Fitting a nanobody to the helices of a STAS/SEC14 protein

A tryptophan stands out from a helical surface of the target, a STAS/SEC14 domain-containing protein from Pseudomonadota. It shares the site with other aromatic rings, arginines and smaller polar side chains. Here a nanobody is mutated against that surface, and each variant is compared with the current lead, the best design so far. All structures and binding effects are predicted by computer rather than measured at the bench.

Target sequence: MDYQLTLVEKPGYLHAIATGSNSRETVALYLMQGLKECEARGCRRVLIESRLEGPRLPPWDTFEIASWHARLDQGIFDAIAYVDAKAPADMLDFVENVTSSRGLPLRVFPSAAAAEQWLASTLDEANAPPAMTGQNA

Starting nanobody, numbered sequentially rather than by an antibody scheme: EVQLVESGGGLVQAGGSLRLFCAASGFTVSNYDMAWLRQAPGKRREWVALILINGKTYYADSVKDRFTISRDNAKNTVSLQMNSLKPEDTAIYFCARDSGPLGFLWGQGTQVTVSS

The predicted pose of the binder on its target:
């Protein structure tokens, strides 16, 4: 496998950074690893940042992975921010459309900074996942 | 019982048109992302067209501007209008429903043969 997933715990979310080669196999594996790491930590808010090198996946491969996770991840996350600076904007919009049509709380962003601002804003809202605290969380 | 049944395939001359239909039973097509794929002899199954729950459509580059996916919620069907057909469009065409971790629900396929 030619990827590495670096995990950085932040206040209120996990920042997962994927590096290595972009392929159907590495994308599927790093997303599954990210899911398992979030489950193990009880983290329901994640920033997924792809820094994988190489061509982005063809549309059907992208659809299959996104749709699989949109169903597999149901009920696990309160917020998912996704960043891939190498992806064309229409590919990112496609990912957001596929996942959000299935009810996955995923948004795409042009930068990690924008993603972090969104994650902070959804945590502060009165209707933001209040189960975060305490159960209260 | 959940099923997809494709129809409308046949023999057509290059430059012609054909409309495929996919009848769904046991579920409502507008609640799922629906797709058409095809498989030519000796080749992998390849994606052709996708319609999302929200109605947005996407196409493989090889068929863009020639094929149109649509759905009829009253009839619970998905269709594929195929125009300007080429011999390389010859394949078995499959309708698919995304079933998430269980993969895709497939129909039996319908043969399209484009003669030159």
């Amino acid at each position: 496998m030619d990827y590495q997933l670096t995990l950085v715990e932040k206040p209120g979310y996990l920042h997962a950074i994927a590096t290595g080669s972009n392929s159907r196999e590495t994308v599927a594996l790093y997303l599954m690893q990210g899911l398992k790491e979030c489950e193990a930590r009880g983290c329901r808010r994640v920033l997924i940042e792809s820094r994988l090198e190489g061509p982005r996946l063809p549309p059907w491969d992208t659809f299959e992975i996104a749709s699989w996770h949109a169903r597999l991840d149901q009920g696990i996350f309160d917020a998912i921010a996704y960043v891939d600076a190498k992806a064309p904007a229409d590919m990112l919009d496609f990912v957001e459309n596929v996942t959000s049509s299935r009810g996955l709380p995923l948004r795409v962003f042009p930068s990690a900074a924008a993603a972090e601002q969104w994650l902070a804003s959804t945590l502060d809202e009165a209707n933001a996942p209040p189960a975060m605290t305490g159960q209260n969380a | 019982e959940v099923q997809l049944v494709e129809s409308g395939g046949g023999l057509v001359q290059a430059g012609g048109s054909l409309r495929l239909f996919c009848a769904a039973s046991g579920f409502t097509v507008s609640n799922y992302d629906m797709a058409w794929l095809r498989q030519a002899p000796g080749k992998r199954r390849e994606w052709v067209a996708l319609i999302l729950i929200n109605g947005k459509t996407y196409y493989a580059d090889s068929v863009k501007d020639r094929f149109t996916i649509s759905r009829d919620n009253a009839k619970n069907t998905v269709s594929l209008q195929m125009n300007s057909l080429k011999p390389e469009d010859t394949a078995i065409y499959f309708c698919a429903r995304d079933s998430g971790p269980l993969g895709f629900l497939w129909g039996q396929g319908t043969q399209v043969t484009v003669s030159s």

The first variant combines p.Asp33Asn in CDR1 with p.Pro101Gly in CDR3. Binder Asp33 rests against target Phe63 and forms a salt bridge with Arg102, while binder Pro101 lies against target Trp68 and Arg71. Predicted affinity is lower. The asparagine keeps only Phe63, and the glycine hardly reaches the proline's partners. Lost charge pairing, lost packing or both could be responsible.

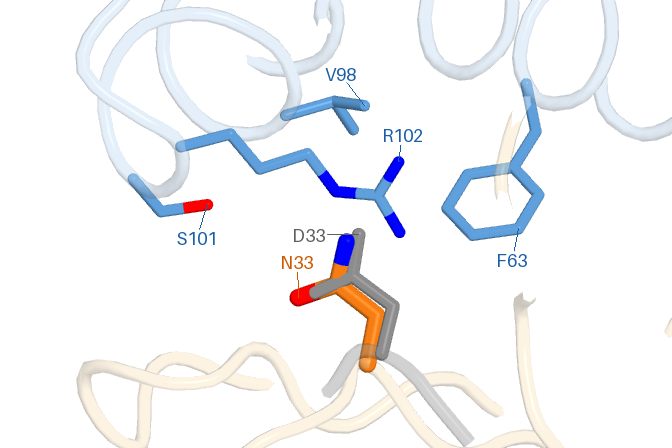
The p.Asp33Asn site, with the old side chain gray, the new one orange, and target Phe63, Val98, Ser101 and Arg102 blue. In every panel, a dashed line is a polar contact in that particular model; a bond that most other predictions lack is treated as absent in the text.

In CDR2, p.Leu50Asn comes with p.Tyr58Lys. The leucine touches target Phe63 and Phe94; the tyrosine leans on Phe94 and hydrogen-bonds to Asn97. The calculation strongly disfavors the pair. It yields no reliable binding pose, so new contacts cannot be read. Losing the tyrosine's ring and hydroxyl is one possible cause.

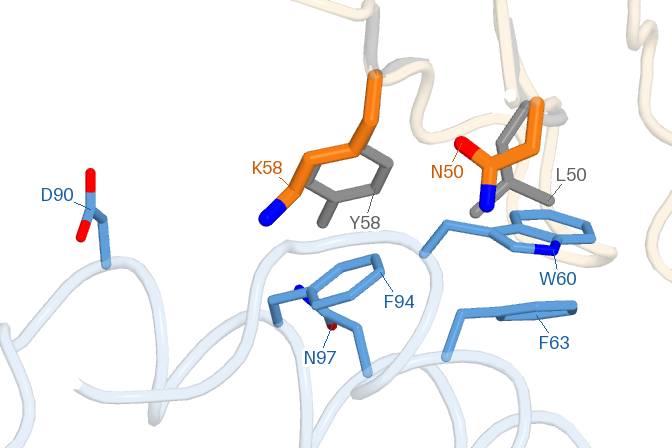
Mutations p.Leu50Asn and p.Tyr58Lys, overlaid on the earlier pose near target Phe63, Phe94 and Asn97.

Next are p.Tyr32Lys and p.Ala35Gln. The tyrosine only grazes target Arg71, and the alanine sits against Trp60. This is a much poorer predicted binder, with no dependable placement. Glutamine may be too large for the space beside the tryptophan, though its effect is not isolated.

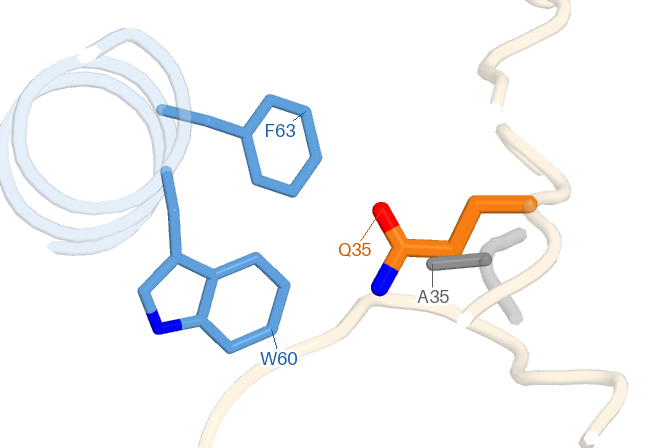
Mutation p.Ala35Gln beside target Trp60 and Phe63.

The pair p.Leu52Phe and p.Lys56His changes two residues that contact target Asn97, with the leucine also reaching target Val98. Predicted affinity falls sharply, and the complex becomes uncertain. Rigid rings may fit here less easily than the side chains they replace.

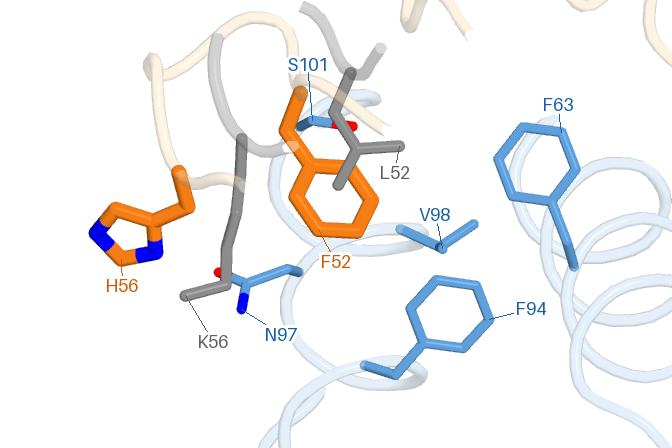
Mutations p.Leu52Phe and p.Lys56His near target Phe94, Asn97 and Val98.

With p.Asp33Ile and p.Asn54Lys, the binder exchanges the aspartate paired with target Arg102 and an asparagine that brushes Asn97. The variant is disfavored. The pose shifts: isoleucine meets target Phe94, lysine finds no steady partner, and contacts with target Glu64, Trp68 and Val98 disappear elsewhere. A branched, nonpolar side chain may suit the arginine's surroundings poorly.

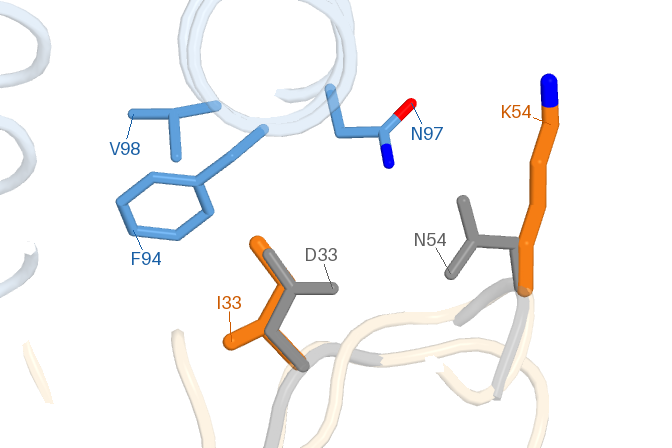
Mutations p.Asp33Ile and p.Asn54Lys near target Phe94, Asn97 and Val98, with the old binder overlaid on the new pose.

Another variant joins p.Tyr58Gly to p.Asp98Glu. The tyrosine engages target Phe94 and Asn97. The aspartate touches target Phe63, hydrogen-bonds to Ser67 and forms salt bridges with Arg71 and Arg102. Predicted affinity is far lower, and no trustworthy pose emerges. Glycine removes a whole side chain, while glutamate extends the charge by one carbon; either could upset the fit.

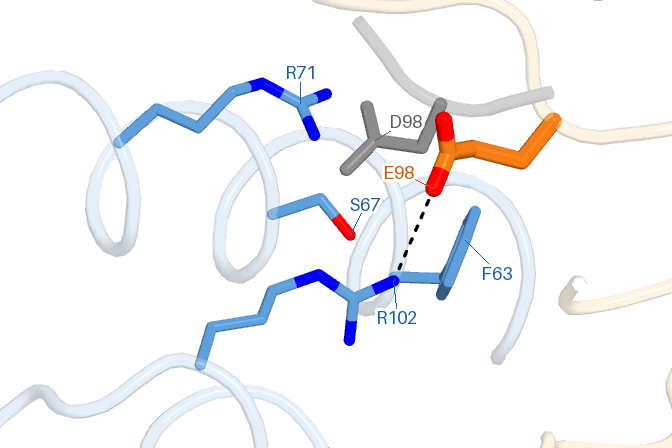
Mutation p.Asp98Glu among target Phe63, Ser67, Arg71 and Arg102.

Mutations p.Leu50Gln and p.Pro101Phe replace the leucine on target Phe63 and Phe94 and the proline on Trp68 and Arg71. The result is a far poorer predicted binder whose position is unresolved. Both replacements reach farther than the originals, so crowding is plausible.

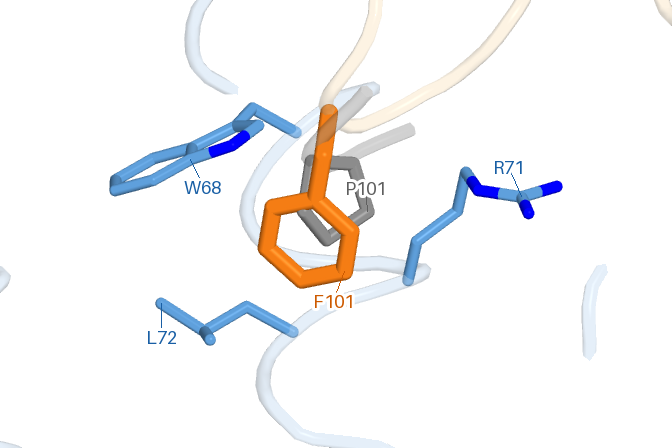
Mutation p.Pro101Phe beside target Trp68, Arg71 and Leu72.

Then p.Asp33His is paired with p.Gly100Asp. The aspartate being replaced contacts target Phe63 and Arg102, while the glycine skims Ser67, Trp68 and Arg71. Predicted affinity is higher, and this variant replaces the starting design as the current lead. Histidine gives up the salt bridge but packs against target Phe63, Val98 and Arg102 and hydrogen-bonds to the valine's backbone. Binder Asp100 forms a salt bridge with target Arg71, which binder Pro101 no longer packs against, and binder Asn54 now meets target Ser101. The polar ring, the new charge pair or both may explain the gain.

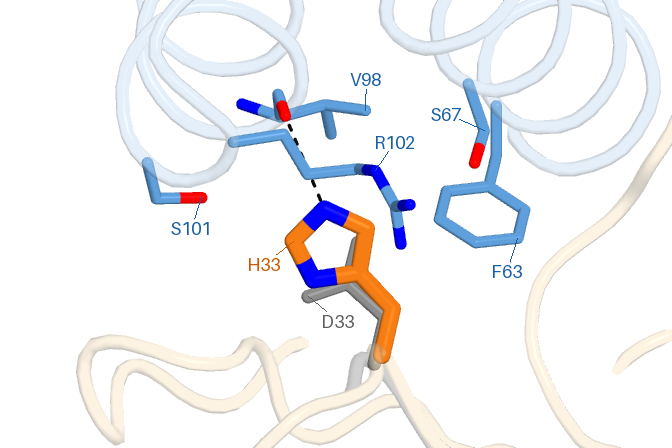
Mutation p.Asp33His among target Phe63, Val98 and Arg102.

Within CDR3 come p.Ser99Pro and p.Pro101Gly. The serine's backbone hydrogen-bonds to target Arg71, and the existing proline touches Trp68. The calculation favors the variant, so both mutations are carried forward. Binder Pro99 settles against target Ser67 and Trp68, while the glycine only grazes Arg71. Hydrogen bonds from binder Tyr58 to target Asn97 and from binder Asp98 to target Ser67 are lost. Moving the rigid proline may shape the loop well enough to compensate.

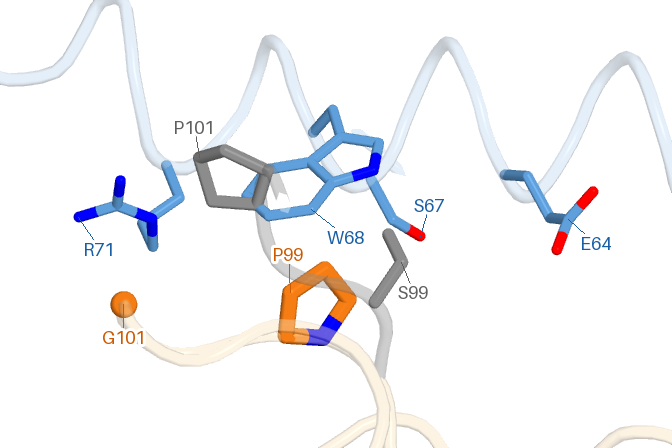
Mutations p.Ser99Pro and p.Pro101Gly near target Ser67, Trp68 and Arg71.

The same loop receives p.Pro99Thr and p.Gly103Thr. The proline lies on target Ser67 and Trp68, and the glycine just brushes Trp68. Predicted affinity drops steeply. Binder Thr99 trades that packing for a backbone hydrogen bond to target Arg102, and binder Thr103 has no lasting contact. Proline and glycine both have unusual backbone preferences, so replacing them probably alters the loop.

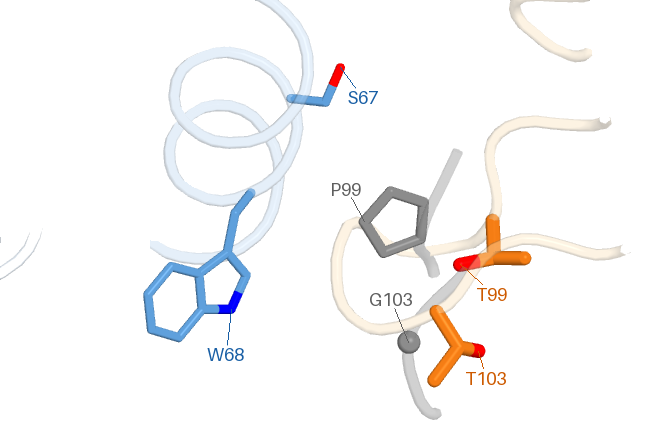
Mutations p.Pro99Thr and p.Gly103Thr with target Ser67 and Trp68.

Now p.Leu50Asn appears alone, at the leucine touching target Phe63 and Phe94. It gives a better predicted binder and joins the current lead. Asparagine keeps both contacts, binder Tyr58 gains hydrogen bonds to target Asp93 and Asn97, and binder Asn31 gains a backbone hydrogen bond to target Arg102. The slightly smaller side chain may let its neighbors seat better. This casts suspicion on p.Tyr58Lys in the earlier pairing, although the rest of the binder has also changed.

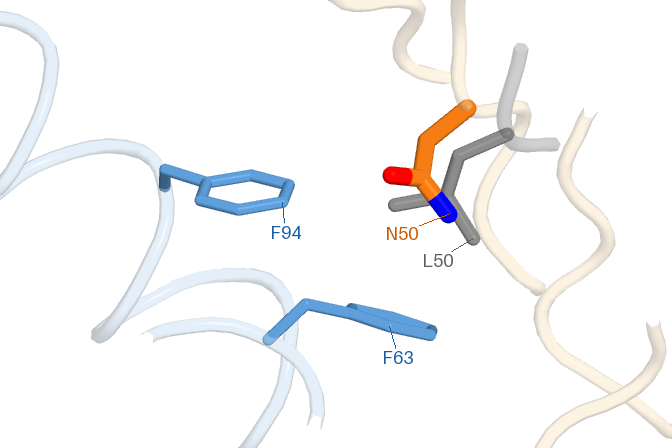
Mutation p.Leu50Asn beside target Phe63 and Phe94.

At the same position, p.Asn50Arg replaces the asparagine lying against those two target phenylalanines. It is heavily disfavored, and no convincing pose is found. A long, charged side chain probably cannot be accommodated against the rings.

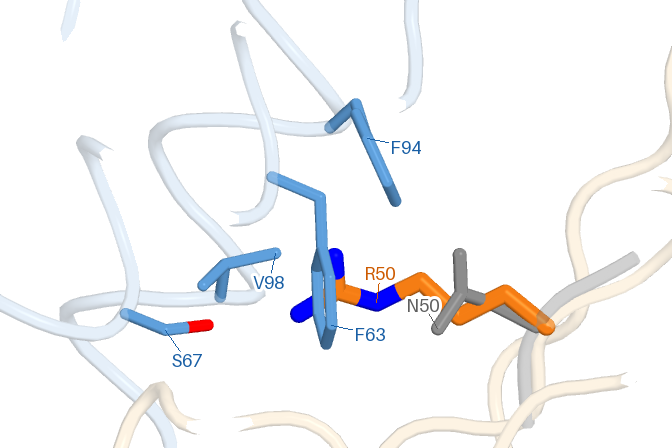
Mutation p.Asn50Arg, overlaid on the earlier pose near target Phe63 and Phe94.

Mutations p.Tyr32Phe and p.Leu52Phe alter a tyrosine that now skims target Arg102 and the leucine on target Asn97 and Val98. Predicted affinity is much lower. Binder Phe32 stays marginal, while binder Phe52 adds target Phe63 and Phe94 to the leucine's contacts. Binder Asn50 loses its contact with Phe94, suggesting that the larger ring intrudes on a neighbor. More contacts need not mean a better fit.

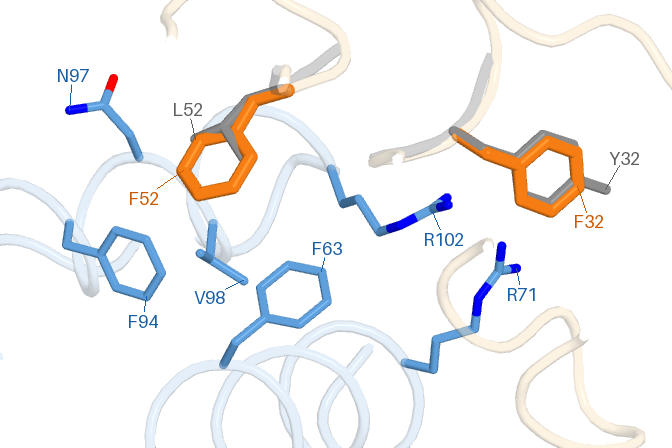
Mutations p.Tyr32Phe and p.Leu52Phe with target Phe63, Phe94, Asn97, Val98 and Arg102.

In another pairing, p.Leu52Phe accompanies p.Tyr58Leu. The leucine contacts target Asn97 and Val98; the tyrosine touches Phe94 and hydrogen-bonds to Asp93 and Asn97. The calculation disfavors this by a wide margin. Binder Leu58 touches target Asp93 and Phe94 but makes no hydrogen bonds. Binder Phe52 also reaches Phe94, and binder Asn50 loses target Phe63. Both crowding and the missing hydroxyl may contribute.

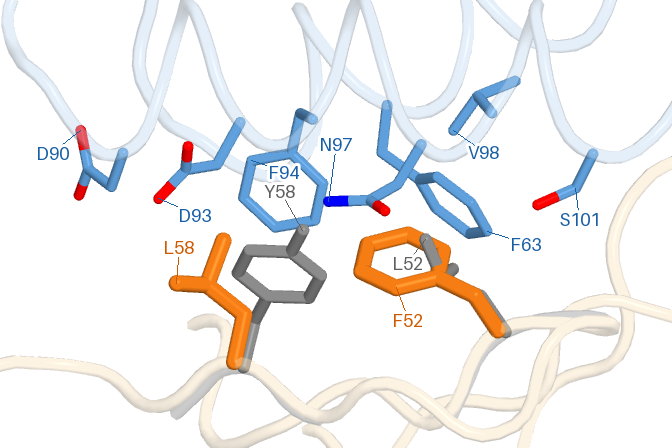
Mutations p.Leu52Phe and p.Tyr58Leu near target Asp93, Phe94, Asn97 and Val98.

The single mutation p.His33Thr replaces the histidine that lies against target Phe63 and Val98 and bonds to the valine's backbone. The variant is a far poorer predicted binder and cannot be placed reliably. Threonine is probably too short to supply the same packing and hydrogen bond.

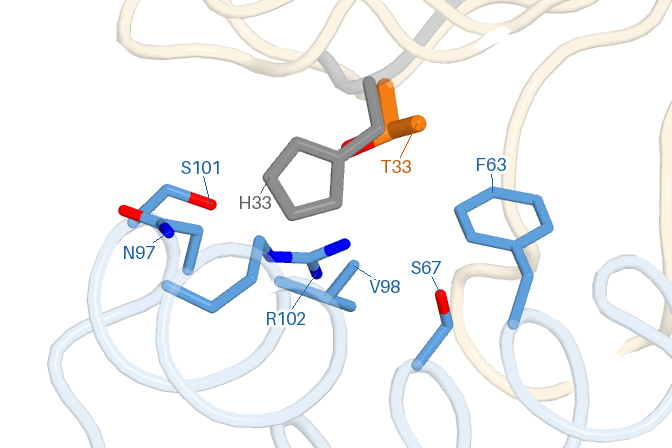
Mutation p.His33Thr among target Phe63, Val98 and Arg102.

With p.Phe104Asn, the binder exchanges a ring that contacts target Trp60, Phe63, Glu64 and Trp68. Predicted affinity is greatly reduced. Asparagine makes no stable contact, and binder Pro99 loses target Trp68. A regained salt bridge between binder Asp98 and target Arg71 apparently cannot make up for the aromatic packing.

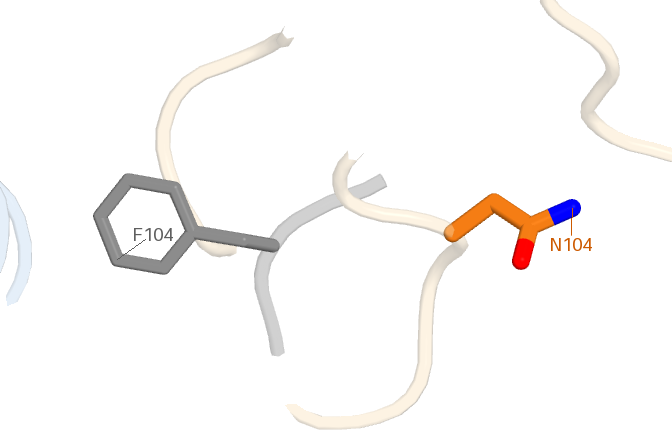
Mutation p.Phe104Asn, with the old binder overlaid on the new pose and no target residue near enough to draw.

The best design overall carries p.Asp33His, p.Leu50Asn, p.Ser99Pro, p.Gly100Asp and p.Pro101Gly. Its predicted affinity is far higher than the starting nanobody's, and its interface is modelled with confidence.

Final sequence: EVQLVESGGGLVQAGGSLRLFCAASGFTVSNYHMAWLRQAPGKRREWVANILINGKTYYADSVKDRFTISRDNAKNTVSLQMNSLKPEDTAIYFCARDPDGLGFLWGQGTQVTVSS

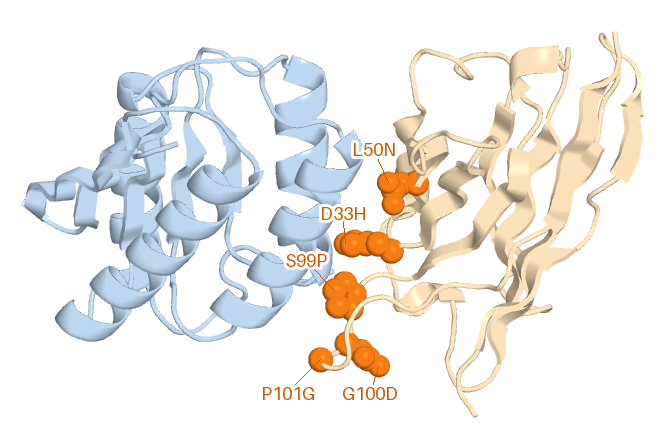
The final complex, with the target pale blue, the binder pale orange and the mutated side chains as orange spheres.

Against this target, the predictions favor covering the aromatic surface with closely fitting side chains. Binder Phe104 spans target Trp60, Phe63 and Trp68, while binder Ala35, Leu37, Trp47 and Trp106 also gather around Trp60. Single mutations give the clearest support for an aromatic ring at binder position 104, a hydrogen-bonding histidine at 33 and a compact asparagine at 50.

Paired mutations suggest, less firmly, keeping binder Leu52, the ring and hydroxyl of Tyr58, and Pro99 flanked by Asp98 and Asp100, which face the target's arginines. The calculations disfavor arginine at 50, threonine at 33 and asparagine at 104, along with every variant that adds bulk at 35 or 52 or removes the tyrosine at 58.